# Mutational study of a nanobody against a YbaK domain protein

The target was a YbaK/aminoacyl-tRNA synthetase-associated domain-containing protein from Limosilactobacillus: MTLKFVPFNEHPEYAGKKMQDYLREHQLDSLIKIAKISPDQANGGQVAKAANIDPKKELNCLVLTGKGHGVVKYAAVLVPFQKKINTGSVLKHAMEVHRESFADLKWVTKVTDMEYGSIGPVGLPEDWKLLIDSGIKDLDEVIFGSGRVDSKMLAPVSVFDKVPNVQFVDGLAK

The starting binder was a 114-residue nanobody, numbered sequentially along its chain: QVQLVETGGGLVQPGGSLRLSCTASGFTVRDYMMTWYRQAPGKQRELVAVIFSGVDQANYTDSVRGRFTISRDNTKNMVYLQMNSLKPEDTAVYYCNVLGRKSWGQGTQVTVSS

In silico complex, binder last:
Amino acid sequence: MTLKFVPFNEHPEYAGKKMQDYLREHQLDSLIKIAKISPDQANGGQVAKAANIDPKKELNCLVLTGKGHGVVKYAAVLVPFQKKINTGSVLKHAMEVHRESFADLKWVTKVTDMEYGSIGPVGLPEDWKLLIDSGIKDLDEVIFGSGRVDSKMLAPVSVFDKVPNVQFVDGLAK
Amino acid sequence: QVQLVETGGGLVQPGGSLRLSCTASGFTVRDYMMTWYRQAPGKQRELVAVIFSGVDQANYTDSVRGRFTISRDNTKNMVYLQMNSLKPEDTAVYYCNVLGRKSWGQGTQVTVSS
Repeated sequence: MTLKFVPFNEHPEYAGKKMQDYLREHQLDSLIKIAKISPDQANGGQVAKAANIDPKKELNCLVLTGKGHGVVKYAAVLVPFQKKINTGSVLKHAMEVHRESFADLKWVTKVTDMEYGSIGPVGLPEDWKLLIDSGIKDLDEVIFGSGRVDSKMLAPVSVFDKVPNVQFVDGLAK
Repeated sequence: QVQLVETGGGLVQPGGSLRLSCTASGFTVRDYMMTWYRQAPGKQRELVAVIFSGVDQANYTDSVRGRFTISRDNTKNMVYLQMNSLKPEDTAVYYCNVLGRKSWGQGTQVTVSS
């Protein structure tokens, strides 16, 4: 049975209350589609496969932290799920930090109100950078976490025009 | 049927090391985000390590970062947790799982005491 994404407003309850409020406030609710999934499908291209969508369109969103000029900084880094984040000089430069590391698993879920495995690029703290692998901008649509492991979002890549602090970065995925 | 069997736990002194193993059947560990959770007595089960699908990149809670290493062997369909510099606070039952899956194996007990 092919998994089907529907307009968000048909099933807003598939997302958490904070996400619902965010989407409406930022007028993203008409742009985003959502699907109910089994929680074990939340990772690894399983949703793209079930929806008959090219797996390279399923994205992974990971939170990094680092320190620059005495200030702790955070970034969300968005790459295709099959690639890893290049944690070398590219990421340090883009984050403006001396050294970066993945942010604490428990802390990330607390501050984002998102379940690990479904961290997504929409609804993050607005003072975080959103660093996106530049290859992603050539896609038509992308699949990303909804904040809940039992649903997923699909949106045109133009969704990133409506998210704060976006920067497309060459060489972020490897 | 998906099954995950955890082994390798035991009693160890503070500062010691253990390697936990997770044998998976019914699916391919390469294709999923694989995790280790732990549950200490009287506490909720907590996610401590995750290895990303298709790649060898991983993340951890800060309490274990630098001490624990999650890895996977795709040819044996196994996931590992190498635990170094163990502390009494690491005492727990450790569980392997697919990220998001709600069914749990028996786990393997790790006890760190002098």

At the starting site, the nanobody's CDR1 and CDR3 met target Asn43, while CDR2 and the neighbouring framework lay against target Lys83–Ile85, Phe102–Lys106 and Tyr116. Nothing was measured: the structures were computed, and every binding outcome was inferred from them. Each step mutated the best nanobody so far, termed the baseline.

## Step 1. Asn59→Gln, Leu99→His, Lys102→Tyr

This variant's predicted affinity was far lower than the baseline's, and no reliable pose emerged. In CDR2, Asn59 had hydrogen-bonded to the backbone of target Ala103; in CDR3, Leu99 had rested on target Tyr116 and Gly117, while Lys102 only grazed target Pro39. Lengthening the amide or making position 99 polar may have spoiled the fit.

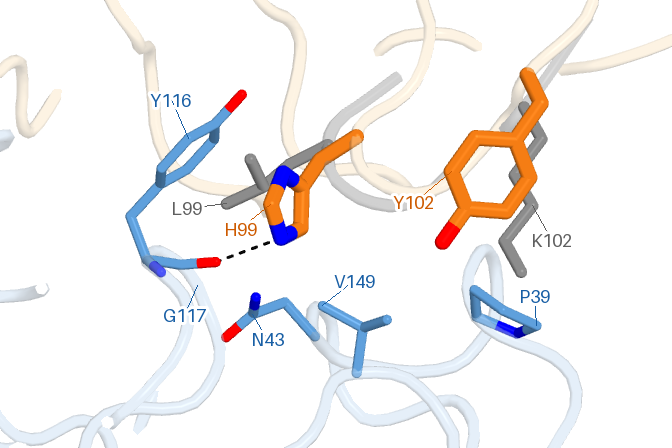
Leu99→His and Lys102→Tyr near target Pro39, Asn43 and Tyr116, with old side chains gray, new ones orange and target residues blue. Throughout, dashed lines are the polar contacts of just the one model drawn; the text counts only contacts that most of the models share.

## Step 2. Val50→Phe, Val98→His

With these mutations, the nanobody likely ranked far below the baseline as a binder. Val50 of CDR2 had nestled against target Leu105 and Tyr116, where a phenyl ring may not fit; Val98 of CDR3 had been peripheral. The variant's placement was uncertain.

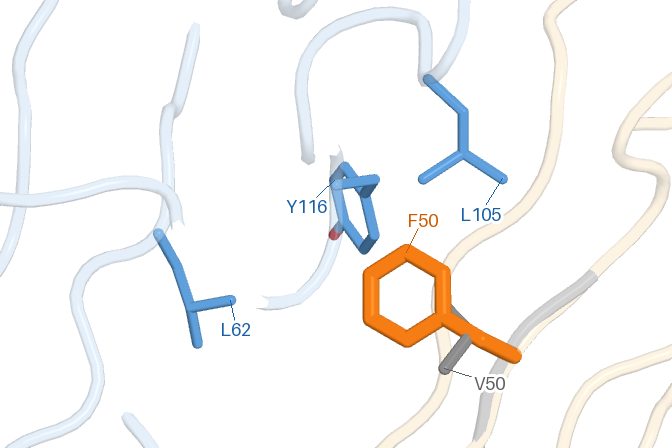
Val50→Phe, overlaid on the earlier pose, with target Leu62, Leu105 and Tyr116.

## Step 3. Tyr32→Gly, Gly54→Ile, Leu99→Ile

These mutations raised the predicted affinity, and the variant became the baseline. Gly32 gave up the tyrosine's CDR1 contact with target Gln46. In CDR2, Ile54 reached target Phe81, where glycine had made no lasting contact. Ile99 kept the backbone hydrogen bond to target Asn43 and the contact with Gly117, but exchanged Tyr116 for Val149. The new hydrophobic pairings plausibly helped, although no mutation was tested alone.

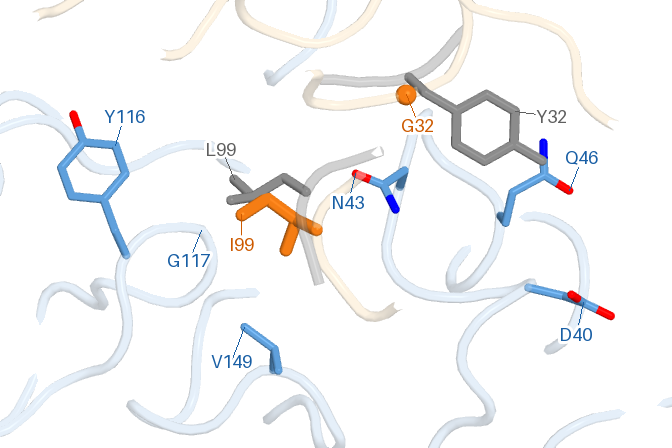
Leu99→Ile and Tyr32→Gly with target Asn43, Gln46, Gly117 and Val149.

## Step 4. Gln57→Phe, Asn59→Met, Ile99→Ala

The predicted binding outlook was strongly negative, with no dependable pose. The two CDR2 amides had hydrogen-bonded to the backbone of target Ile85 and Ala103, respectively, and Asn59 now also bonded to target Tyr116. Neither replacement could supply these bonds, and Ala99 offered less surface to target Val149.

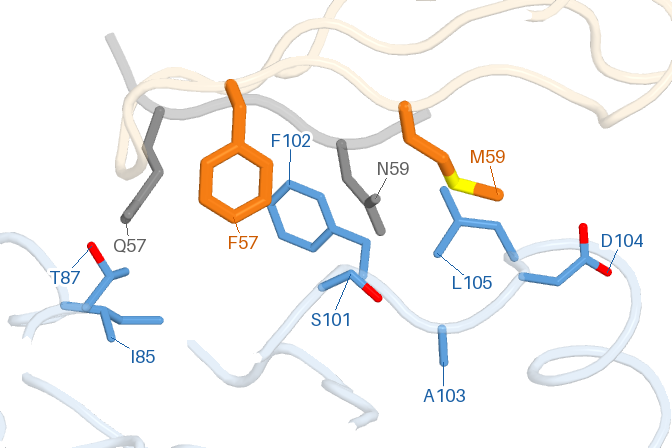
Asn59→Met and Gln57→Phe with target Ile85, Phe102 and Ala103.

## Step 5. Gln57→Lys, Gly100→Arg

Modelled affinity was far lower than the baseline's, and the complex was poorly defined. Gln57 had lain against target Lys84, which might repel a lysine. Gly100 of CDR3 had only skimmed target Pro39 and Ala42, perhaps with little room for arginine.

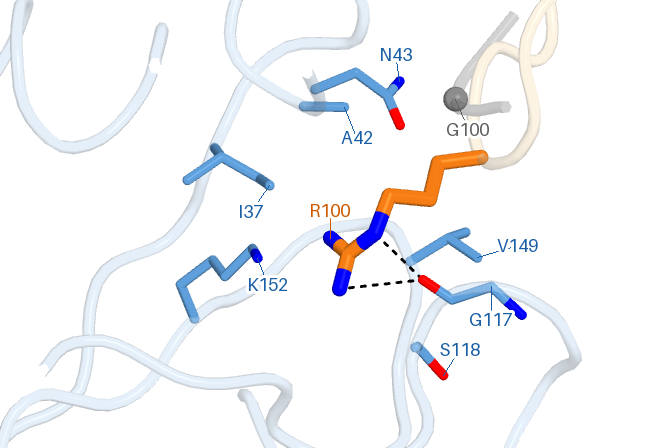
Gly100→Arg with target Ala42, Asn43, Val149 and Lys152.

## Step 6. Asp56→Tyr, Gly100→Pro

This variant likely ranked far below the baseline and found no convincing pose. Asp56 of CDR2 had only brushed target Lys84, and Gly100 was similarly marginal, so lost contacts explained little. Proline may have restricted the CDR3 backbone.

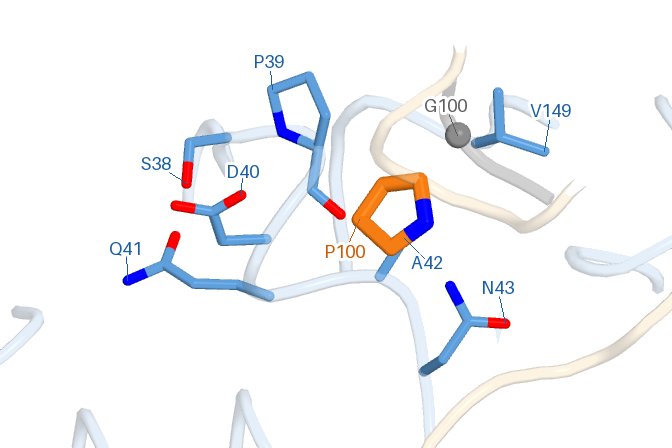
Gly100→Pro, overlaid on the earlier pose, with target Pro39, Ala42 and Asn43.

## Step 7. Phe52→Gly, Val55→Ile, Ile99→Leu

With these mutations, predicted affinity fell sharply and the pose became unreliable. Glycine removed the CDR2 ring that had covered target Leu62 and Phe102, a plausible cause. Ile55 only modestly enlarged a side chain lying on target Lys83 and Lys84, and Leu99 had been accommodated in the starting design.

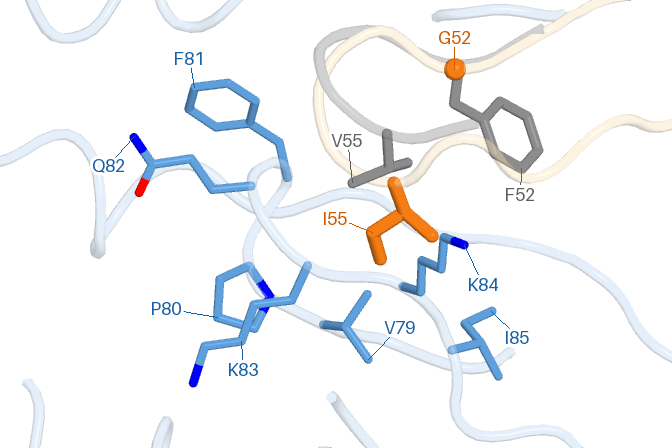
Val55→Ile and Phe52→Gly, overlaid on the earlier pose, with target Phe81, Lys83 and Lys84.

## Step 8. Asp31→Phe, Asp56→Asn

The predicted outlook was positive, and both mutations entered the baseline. In CDR1, Asp31 had been only loosely associated with the target, whereas Phe31 formed a backbone-to-backbone hydrogen bond with target Gly44. Asn56 made no persistent contact. Because the new bond did not involve the ring, any benefit may have come from loop positioning or the removal of two negative charges.

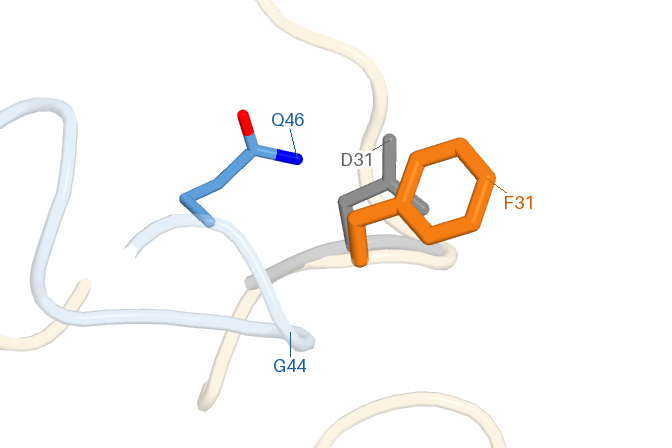
Asp31→Phe with target Gly44 and Gln46.

## Step 9. Ser53→Asn, Val55→Thr, Asn59→Gln

The variant's computed affinity was far lower than the baseline's. In CDR2, Asn53 preserved the serine's hydrogen bond to the backbone of target Gly44, and Thr55 stayed on target Lys83 and Lys84. Gln59 still bonded to target Tyr116 but lost Ala103. Binder Val50 also left target Leu105, and binder Phe52 and Gln57 left target Phe102, suggesting that the longer amide may have loosened the surrounding packing.

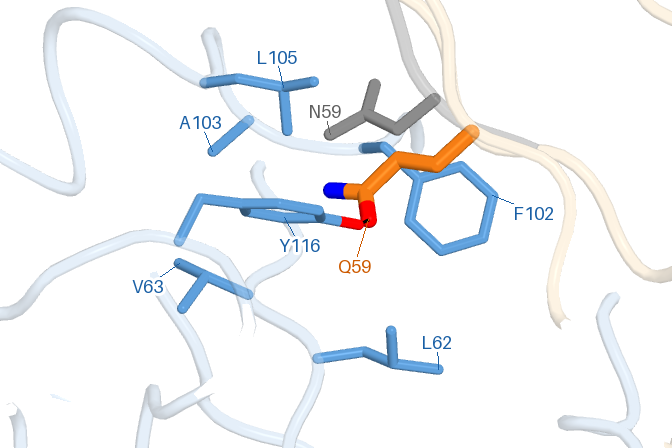
Asn59→Gln with target Phe102, Ala103, Leu105 and Tyr116.

## Step 10. Asn59→Met, Gly100→Met

The doubly mutated nanobody likely ranked far below the baseline, and its pose shifted. Met59 touched target Leu64 in place of the asparagine's bonded and packed partners, while Met100 met target Pro39. Binder Val50 lost target Leu105 and Tyr116, and binder Met33 lost its backbone bond to target Asn43. The new hydrophobic contacts apparently did not compensate.

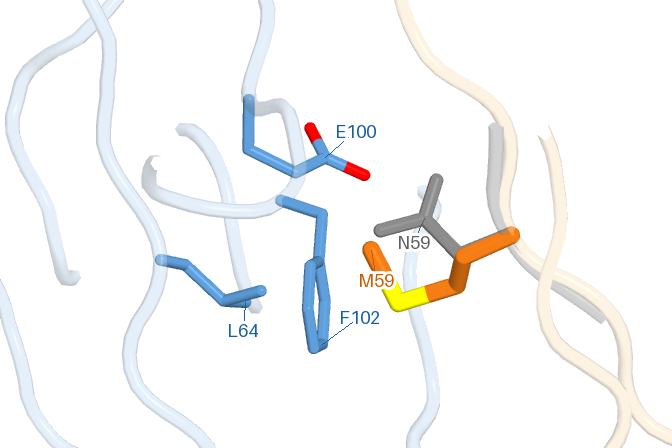
Asn59→Met with target Leu64, Glu100 and Phe102, the old binder overlaid on the new pose.

## Step 11. Gly32→Ser, Ala58→Leu, Asn59→Ile

These mutations lowered predicted affinity greatly and left the placement unresolved. Gly32 and Ala58 (CDR2) had made only glancing contact with target Asn43 and Phe102, respectively. The clearest chemical loss was at position 59, where isoleucine could not reproduce the amide's hydrogen bonds.

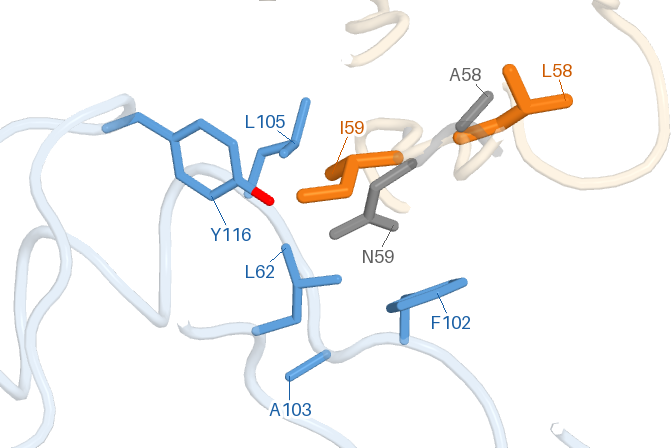
Asn59→Ile and Ala58→Leu, overlaid on the earlier pose, with target Phe102, Ala103 and Tyr116.

## Step 12. Ser53→Ile, Asn59→Leu

The predicted outlook was strongly negative, without a credible pose. Leucine approximated asparagine's shape but lacked the polar atoms to engage target Ala103 and Tyr116. Ile53 likewise had no hydroxyl to offer target Gly44, so either loss could have mattered.

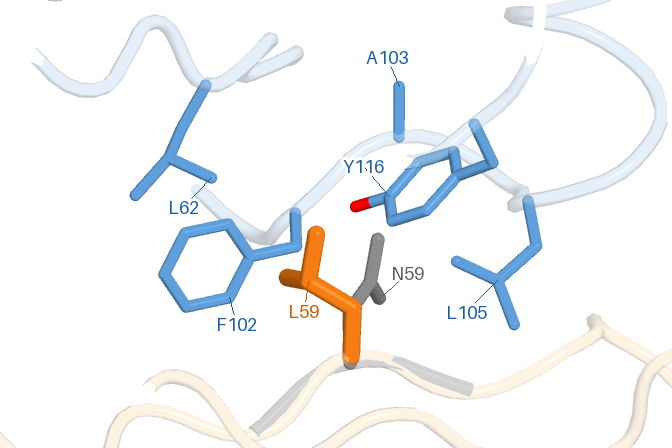
Asn59→Leu, overlaid on the earlier pose, with target Ala103, Leu105 and Tyr116.

## Step 13. Phe31→Ser, Gln57→Met, Ile99→Gln

Expected affinity was far below the baseline's, and no pose could be assigned with confidence. Gln99 brought a polar group to a position that had packed against target Gly117 and Val149. Met57 lacked the amide that had bonded to target Ile85, and Ser31 altered the residue beside target Gly44; their effects could not be separated.

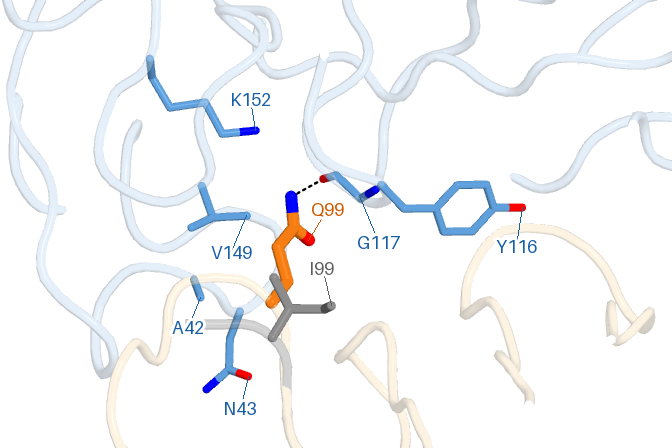
Ile99→Gln with target Asn43, Gly117 and Val149.

## Step 14. Gly32→Tyr, Met33→Leu, Ile99→Tyr

This variant likely ranked far below the baseline, with an indeterminate pose. Met33 of CDR1 and Ile99 had both bonded to target Asn43 through their backbones and rested on target Gly117. A branched leucine or bulky tyrosine may have crowded this shared surface, whereas Tyr32 restored a starting residue.

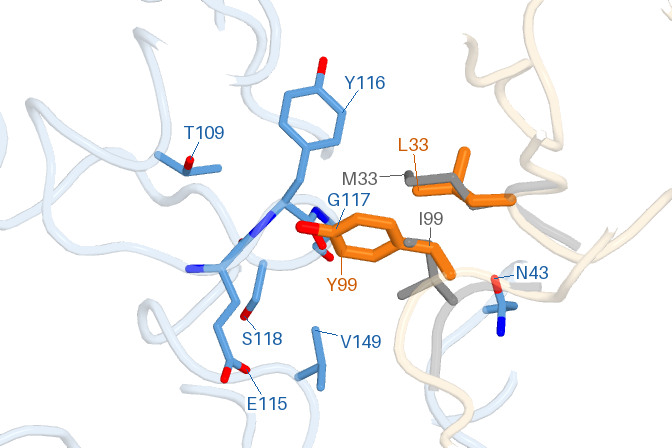
Ile99→Tyr and Met33→Leu, overlaid on the earlier pose, with target Asn43, Tyr116 and Gly117.

## Step 15. Ser53→Ala, Val98→Thr, Gly100→Asp

Under these mutations, predicted affinity dropped steeply and no trustworthy pose remained. Alanine removed the hydroxyl available to target Gly44. Val98 and Gly100 had scarcely touched the target, so any harm there may have reflected CDR3 conformation or the added charge.

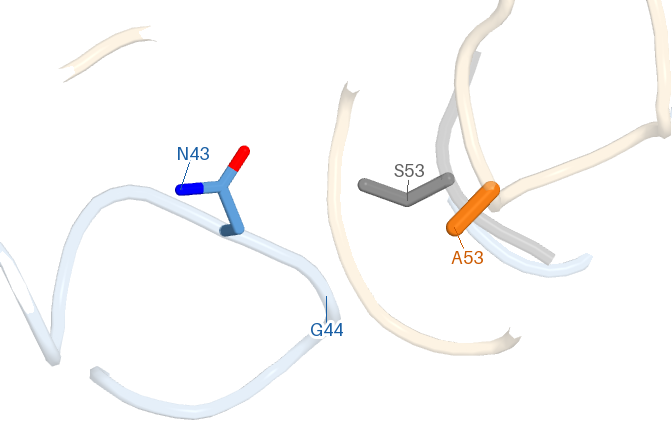
Ser53→Ala, overlaid on the earlier pose, with target Asn43 and Gly44.

## Step 16. Phe31→Leu, Gln57→Met

The predicted outlook was positive, and the variant became the baseline. Leu31 lost the backbone bond to target Gly44. Met57 gave up the bond to target Ile85 but still packed against it, Lys84 and Phe102, and added Leu62. Binder Met33 gained target Tyr116, while binder Phe52 left target Phe102. Methionine's flexible, nonpolar chain plausibly suited this largely hydrophobic patch, which would point to the accompanying mutations as the problem in step 13.

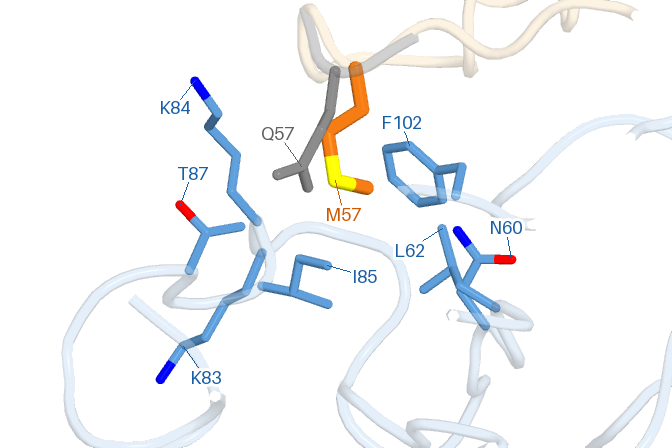
Gln57→Met with target Leu62, Lys84, Ile85 and Phe102.

## The resulting design

The best design combined Asp31→Leu, Tyr32→Gly, Gly54→Ile, Asp56→Asn, Gln57→Met and Leu99→Ile. It had a confidently modelled interface and was predicted to bind far better than the starting nanobody.

Its sequence was: QVQLVETGGGLVQPGGSLRLSCTASGFTVRLGMMTWYRQAPGKQRELVAVIFSIVNMANYTDSVRGRFTISRDNTKNMVYLQMNSLKPEDTAVYYCNVIGRKSWGQGTQVTVSS

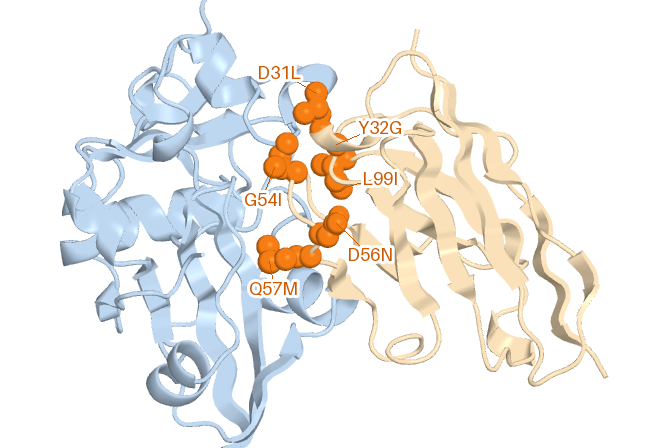
The final complex, with the target pale blue, the binder pale orange and side chains that differ from the start as orange spheres.

## What the target favored

The predictions favored hydrophobic coverage by CDR2: compact Val50 on target Leu105 and Tyr116, aromatic Phe52 and flexible Met57 around target Leu62, Ile54 on target Phe81, and Val55 along target Gln82–Lys84. They also favored a short amide at binder position 59, bonded to target Ala103 and Tyr116. Binder Met33 and a medium-sized aliphatic residue at 99 held target Asn43 through their backbones and covered target Gly117. The unmutated framework contributed a salt bridge from Glu46 to target Lys106 and a hydrogen bond from Arg65 to the backbone of target Phe102.

Every variant that replaced binder Asn59, Ser53 or Gly100 was predicted to bind far worse, as were those with a polar, aromatic or very small residue at 99, or with phenylalanine or lysine at 57. Since mutations always came in groups, these patterns remained inferences, but the predictions favored avoiding such changes and adding nonpolar contact around the existing polar anchors.